How does a nanobody grip a surface where charged groups lie among greasy ones? The target, a BPSL0067 family protein from Oxalobacteraceae, presents strands rich in arginine, flanked by aromatic side chains. Arginine offers both a positive tip and a hydrocarbon stem, so each binder residue facing it has a choice of chemistry.

Target sequence: MEYRYHGDMNQLQGHDPVGTGECVALVQAYAKAPRTVYWRPGKHVIDTSYIAPGTAIATFSSPAASFQPTHGNHAALFMYAGPKDPISHQAKYIVVMDQWKGRRVRSRRIDYYSPEAAKAKRILDSDNAAAFYVIR

Starting nanobody: EVQLAESGGGLVEPGGSLRLSCAASGRTFSIDEMGWGRQAPGKQRELVATIENDGSAYYVDSVKGRFTISRDNAKNTVYLQMNSLKPEDTAVYYCNADEKYSPHITYISWGQGTQVTVSS

Here is the predicted structure of the unmutated complex.
Amino acid sequence: MEYRYHGDMNQLQGHDPVGTGECVALVQAYAKAPRTVYWRPGKHVIDTSYIAPGTAIATFSSPAASFQPTHGNHAALFMYAGPKDPISHQAKYIVVMDQWKGRRVRSRRIDYYSPEAAKAKRILDSDNAAAFYVIR
Amino acid sequence: EVQLAESGGGLVEPGGSLRLSCAASGRTFSIDEMGWGRQAPGKQRELVATIENDGSAYYVDSVKGRFTISRDNAKNTVYLQMNSLKPEDTAVYYCNADEKYSPHITYISWGQGTQVTVSS
Repeated sequence: MEYRYHGDMNQLQGHDPVGTGECVALVQAYAKAPRTVYWRPGKHVIDTSYIAPGTAIATFSSPAASFQPTHGNHAALFMYAGPKDPISHQAKYIVVMDQWKGRRVRSRRIDYYSPEAAKAKRILDSDNAAAFYVIR
Repeated sequence: EVQLAESGGGLVEPGGSLRLSCAASGRTFSIDEMGWGRQAPGKQRELVATIENDGSAYYVDSVKGRFTISRDNAKNTVYLQMNSLKPEDTAVYYCNADEKYSPHITYISWGQGTQVTVSS
């Protein structure tokens, strides 16, 4: 089961943070995602040809495939994927609606980094489109 | 923060043309990519076209060959030339700009939108 906000995400732009103000609260409030202990990785966002706008997505920690806020995991509402690289066919970025403590709800671009580039540049999972999965 | 102001929308017949303009102000030195999205009634906003600082453009399949995006970096303005308009192009068109806020955070600023209506 996937979790999706069916309302107008554009009405969220600039909204005061909801709930605790942490990223999780946004997807729980709007997409009705359950407690994070129940989250499992679904479709790999960057490799999926279509993901409905408003779909809840997150990063997951490698060993347990679990969402753990203390390990820098992030959650957001998917908006759309950017242009595909003509050679790799990989979307160059994704656009999400998210929040975090001290920051209003806003859309942002999250760039794609290959595993090699992410390691070399020390890119956090929360800043890498490749690290996101649909929450199931 | 970047502020965006769209203009050029209106009512046209199928097959007609419109040219949208969008001027950016504020922290314009931090602008990277600019573009256009659109939102039809009851739908979520979708990407239409993007253009990089160097003029490299991208279009979604539904508008390729009909729409042309261009930018004037000296004026911080992006344009969307829309030809061969169809009823399914009816939407509010929103200008956007990618604002580099820090090395790892790029915000997307959106304008207020301009209505395009294509009907016979």

Every structure and outcome here is computed, and no affinity has been measured. Numbering runs sequentially along each chain, without an antibody scheme. Substitutions are always in the binder, and each variant is made from and compared with the best design so far, the incumbent.

## Variant 1: Y107W

Problem: Which direction does predicted binding move with Y107W, in CDR3?

Solution: Downward. Tyrosine hydrogen-bonds to target R103 and rests against R103 and R106. Tryptophan lies against target W100, R106 and R108 but gives up R103, apparently a poor trade.

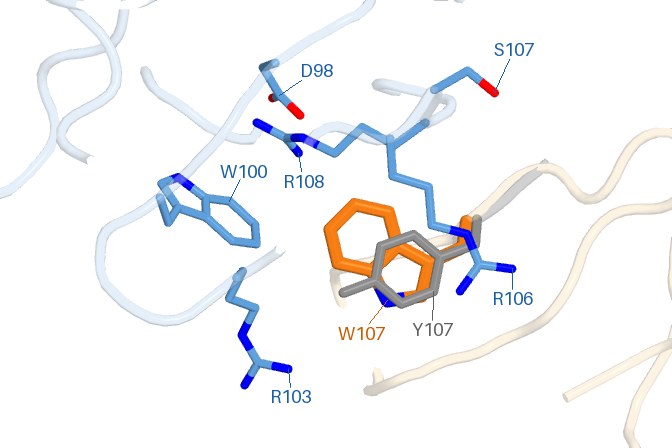
Y107W near target W100, R103, R106 and R108, with the old side chain gray, the new one orange and target residues blue. Dashes in these pictures mark polar contacts in a single prediction; the discussion ignores those that don't recur across predictions.

## Variant 2: Y58G

Problem: Does Y58G, in CDR2, improve predicted binding?

Solution: No, it worsens. The tyrosine ring covers target P83, a favorable pairing that glycine cannot supply. The variant has no reliable placement, so that explanation is an inference.

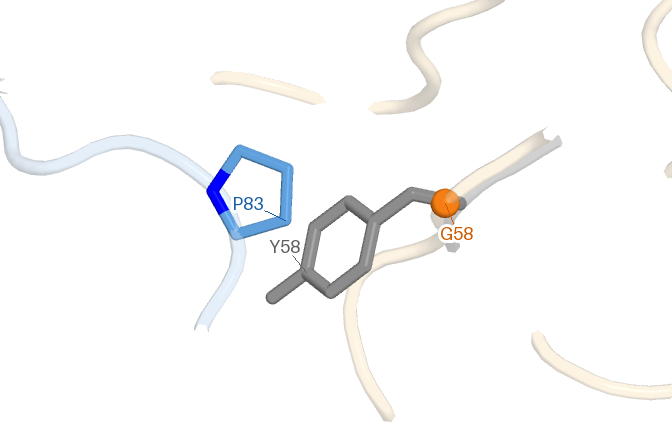
Y58G beside target P83.

## Variant 3: S109Y

Problem: If we swap in S109Y, in CDR3, is the binder expected to hold on differently?

Solution: Yes, it loses much of its hold. Serine only grazes target R106. Perhaps a ring does not fit here, but the modelled complex is too uncertain to tell.

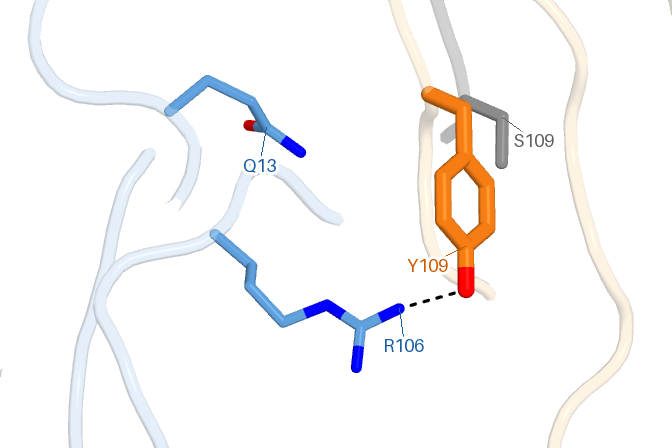
S109Y near target Q13 and R106.

## Variant 4: Y58H, K100R, Y107K

Problem: Where does predicted binding go with Y58H, K100R and Y107K together?

Solution: Sharply downward, with no dependable pose. The tyrosines that meet target P83 and R103 are gone, and more positive charge faces the arginines. Repulsion is plausible, but no single substitution can be blamed.

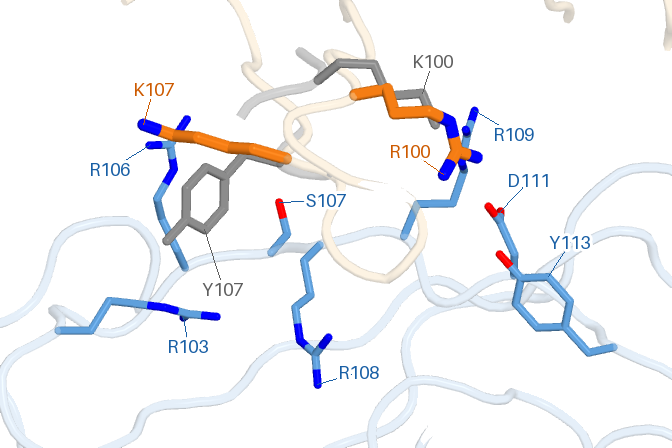
Y107K and K100R laid onto the earlier design's pose, near target R103, R106 and R109.

## Variant 5: K100V

Problem: Does K100V, in CDR3, make a better predicted binder?

Solution: No, a far worse one. Lysine sits near the like charge of target R109, so removing it might seem helpful, yet the variant finds no convincing pose. The contacts do not explain this.

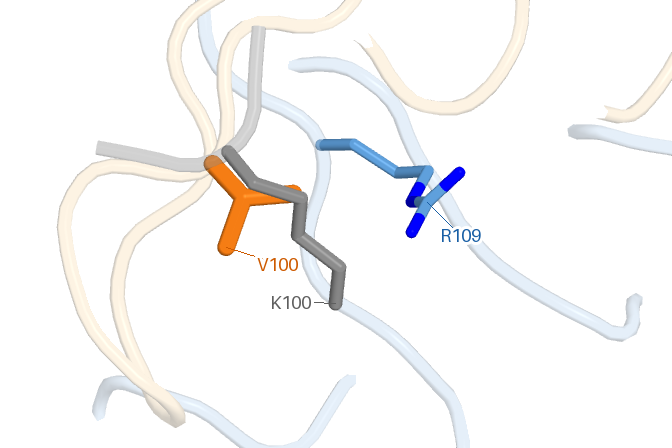
K100V beside target R109.

## Variant 6: Y107L

Problem: With Y107L swapped in, does the modelled grip change?

Solution: Yes, it improves, and this variant becomes the incumbent. Leucine gives up the hydrogen bond to target R103 and nestles against R106 and R108. Binder E1 and the I108 backbone also gain contact with target R106, and binder H104 with target D127. A smaller side chain may let the loop settle better.

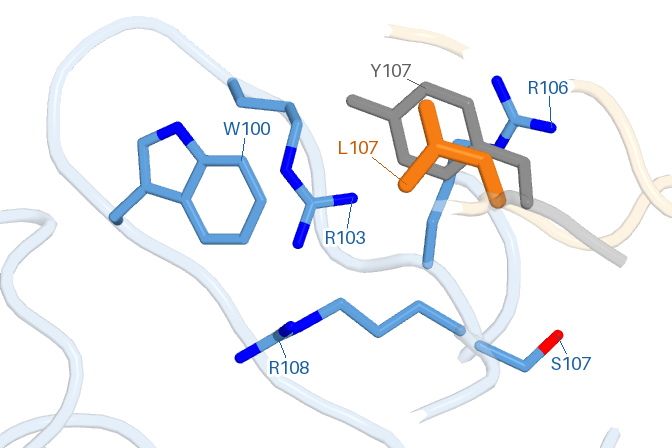
Y107L among target R103, R106 and R108.

## Variant 7: I108V

Problem: Which way does I108V, in CDR3, move predicted binding?

Solution: Downward. Isoleucine fits against target V95 and S107 through R109, while its backbone hydrogen-bonds to Q13, R106 and S107. Valine keeps much of the packing but loses the Q13 and R106 bonds and the backbone pairing with S107. The extra carbon probably helps seat the strand.

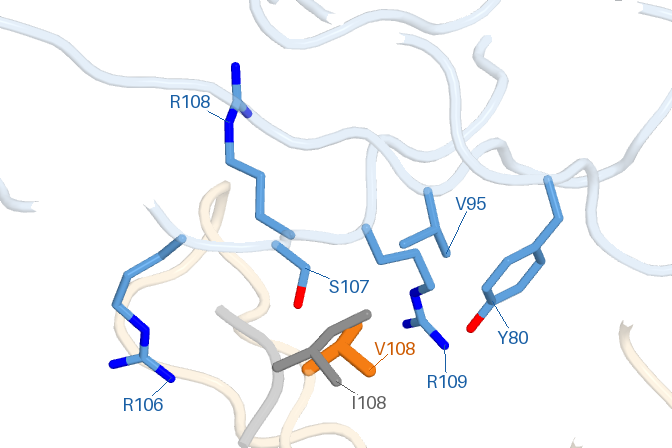
I108V near target V95, S107, R108 and R109.

## Variant 8: T106I

Problem: Is T106I, in CDR3, predicted to bind better?

Solution: No, about the same, and the incumbent stays. Both β-branched residues lean on target R109 and pair with its backbone, so the threonine hydroxyl appears dispensable.

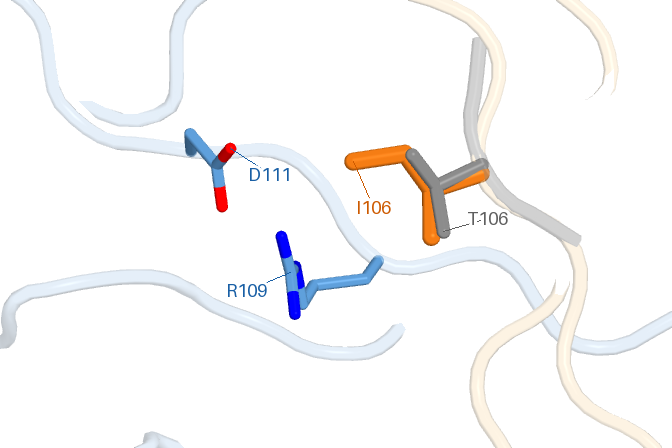
T106I beside target R109 and D111.

## Variant 9: D98E

Problem: If we swap in D98E, in CDR3, does the predicted hold change?

Solution: Yes, it weakens greatly. The salt bridge to target R109 survives, but binder D32 loses its own bridge to that arginine, and binder Q39 loses hydrogen bonds to target D8 and N10. The longer acid may shift the whole binder.

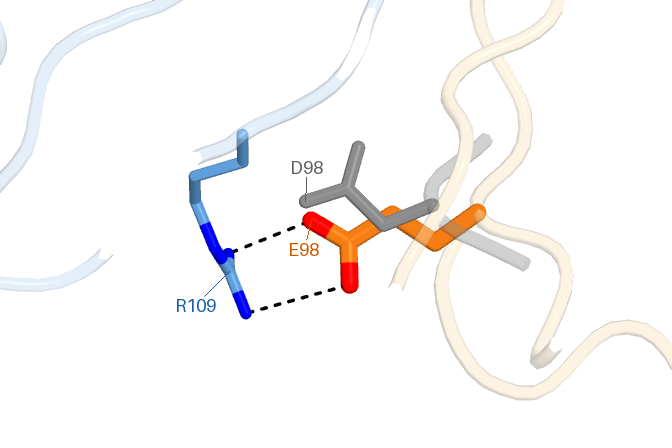
D98E beside target R109.

## Variant 10: D98N, E99W, T106I

Problem: Which direction does predicted binding take with D98N, E99W and T106I, all in CDR3?

Solution: Upward, and all three enter the incumbent. N98 trades the salt bridge for light contact with target Y93 and R109. W99, like the glutamate, just brushes target R106, and I106 keeps the backbone pairing. Binder E1 and S109 lose contact with target R106, so the contacts do not explain the gain. T106I alone is neutral, which points toward the other substitutions without separating them.

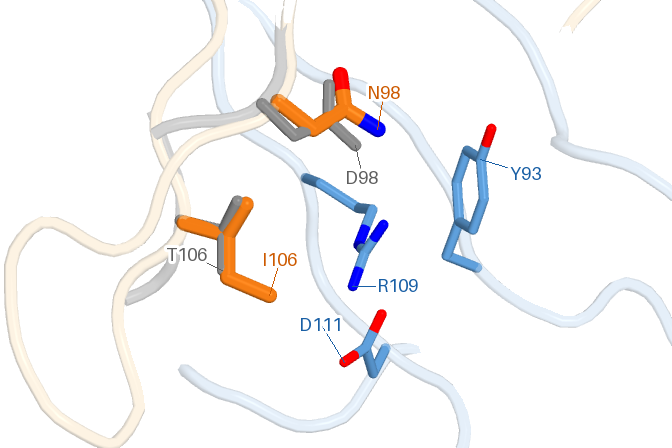
T106I and D98N near target Y93, R109 and D111.

## Variant 11: Y58F, I108L, S109R

Problem: Do Y58F, I108L and S109R together strengthen predicted binding?

Solution: No, it falls steeply, and no trustworthy pose remains. Leucine reshapes the side chain against target V95, arginine adds positive charge near target R106, and the ring over target P83 loses its hydroxyl. Any of these could contribute.

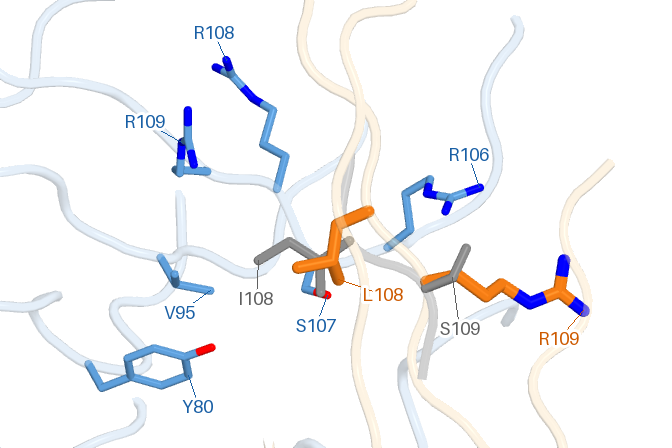
I108L and S109R laid onto the earlier design's pose, near target V95, R106 and R108.

## Variant 12: L107P

Problem: Swap in L107P, and is the modelled hold any different?

Solution: Yes, far weaker, with no secure placement. Leucine rests on target R106, between binder residues that pair with the target's backbone. Proline lacks an amide hydrogen and restricts the chain, probably disrupting that pairing.

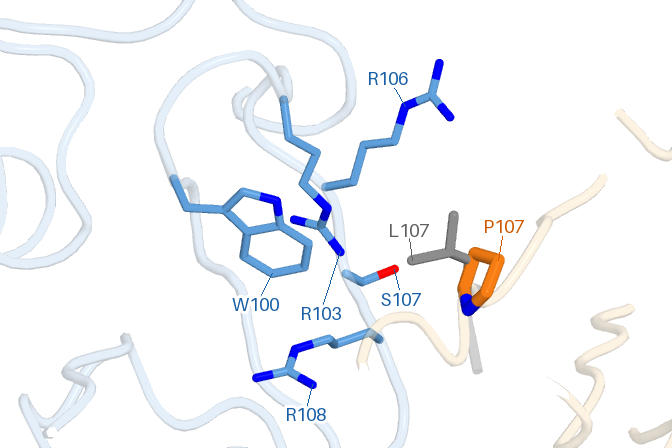
L107P near target R103, R106 and R108.

## Variant 13: I106R

Problem: Which way does predicted binding move with I106R?

Solution: Far downward. The arginine keeps the backbone pairing and gains a salt bridge to target D111, but puts positive charge beside target R109. Binder E33 replaces D32 in bridging to R109 and loses its packing against target Y93, while the binder's I108 backbone releases target R106. Repulsion and rearrangement seem to outweigh the new bridge.

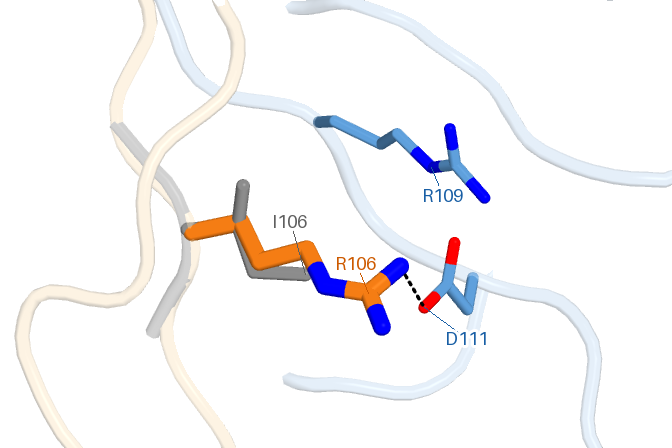
I106R near target R109 and D111.

## Variant 14: I106S, L107Q, S109F

Problem: Do I106S, L107Q and S109F yield a better predicted binder?

Solution: No, a much worse one, whose position is uncertain. Polar side chains replace the greasy ones against target R109 and R106, and position 109 receives a ring. That echoes S109Y, but the effects cannot be separated.

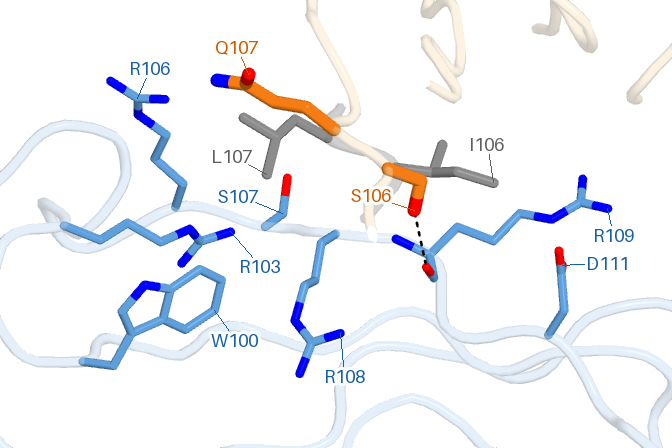
I106S and L107Q near target R106, R108 and R109.

## Variant 15: W99G

Problem: If we swap in W99G, is the grip expected to change?

Solution: Yes, it loosens greatly. Tryptophan only skims target R106, and glycine makes no lasting contact. Binder E33 takes over from D32 at target R109, and binder S109 gains a hydrogen bond to target R106. These shifts hardly explain the drop; glycine may leave CDR3 too flexible.

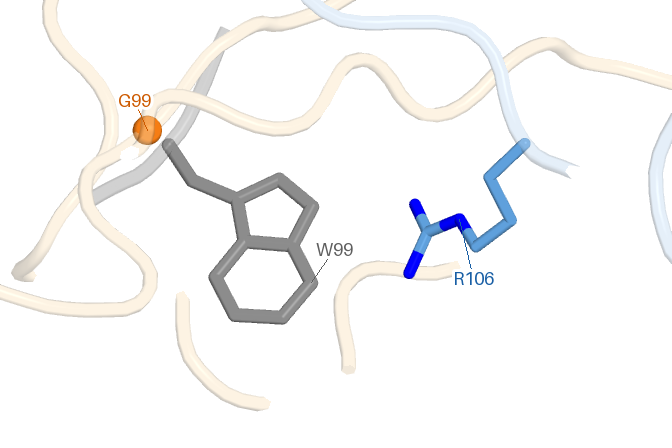
W99G beside target R106.

## Variant 16: D32I

Problem: Which direction does D32I, in CDR1, move predicted binding?

Solution: Upward, making a new incumbent. A salt bridge to target R109 gives way to a glancing contact, and the binder's I108 backbone loses its bond to target R106. The contacts offer no explanation, though isoleucine may cost less to strip of water than aspartate.

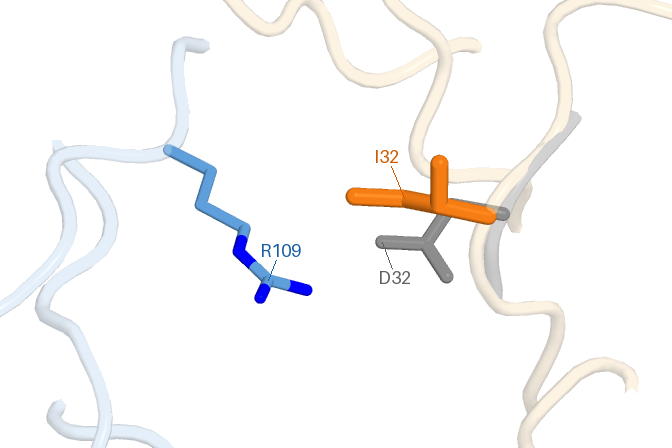
D32I beside target R109.

## Variant 17: N98D, W99F, L107F

Problem: Is binding predicted to improve with N98D, W99F and L107F?

Solution: No, it is far worse. D98 restores a salt bridge to target R109, F99 lightly meets target R106, and F107 spreads across target W100, R103, R106 and R108. Meanwhile binder E52 loses its bridge to target K92. Added local contact may displace a distant one, though no substitution is isolated.

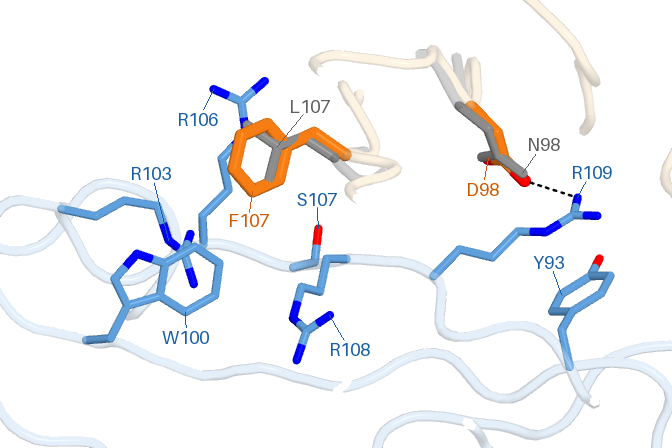
L107F and N98D near target W100, R103, R106, R108 and R109.

## Variant 18: N98S, I106T, L107E

Problem: With N98S, I106T and L107E swapped in, does the modelled hold differ?

Solution: Not really, so the incumbent stays. E107 exchanges packing against target R108 for salt bridges to R103 and R106. S98 has less contact with target R109, T106 preserves the backbone pairing, and binder Y94 replaces Q39 in bonding to target N10. Gains and losses may cancel.

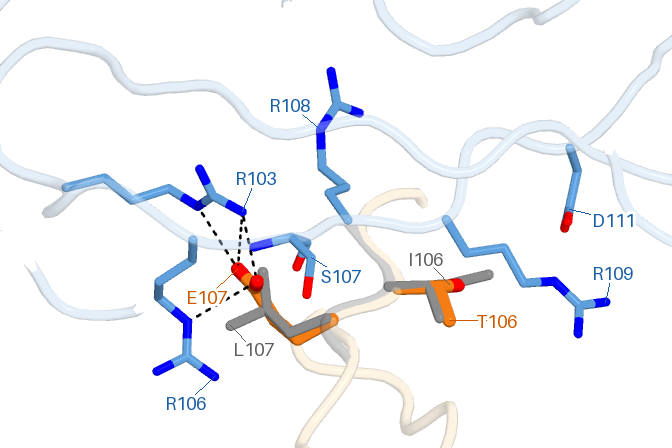
L107E and I106T near target R103, R106 and R109.

## What this target wants

The best design carries D32I, D98N, E99W, T106I and Y107L. It is predicted to bind far better than the start, with a confidently modelled interface.

Final sequence: EVQLAESGGGLVEPGGSLRLSCAASGRTFSIIEMGWGRQAPGKQRELVATIENDGSAYYVDSVKGRFTISRDNAKNTVYLQMNSLKPEDTAVYYCNANWKYSPHIILISWGQGTQVTVSS

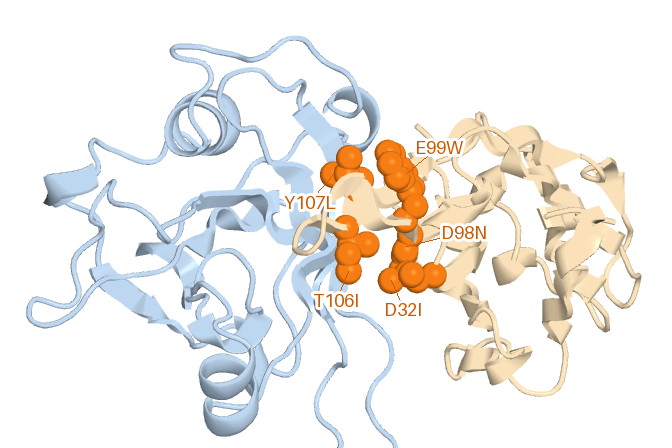
The final complex, with the target pale blue, the binder pale orange and side chains that differ from the start as orange spheres.

The predictions favor a CDR3 that pairs its backbone with target S107 and R109. That stretch of the binder suits isoleucine or threonine at 106, leucine at 107 and isoleucine at 108, against target V95. Glutamate at 107 is tolerated in combination. Around it, binder I105 meets target W100, Y58 covers P83, E33 engages Y93 and R109, and E52 bridges to K92. From the framework, Q39, Q44 and R45 hydrogen-bond along target G7 through N10, and W110 lies against target Y80.

Acids are not automatically preferred near target R109: the best model has isoleucine at binder position 32 and asparagine at 98. The predictions also favor keeping binder W99, K100 and S109, despite their slight or unpromising contacts. They argue against glycine at 58 or 99, glutamate at 98, arginine at 106, proline at 107 and aromatic rings at 107 or 109. A new salt bridge is no guarantee of better predicted binding, so judge each substitution by the whole interface.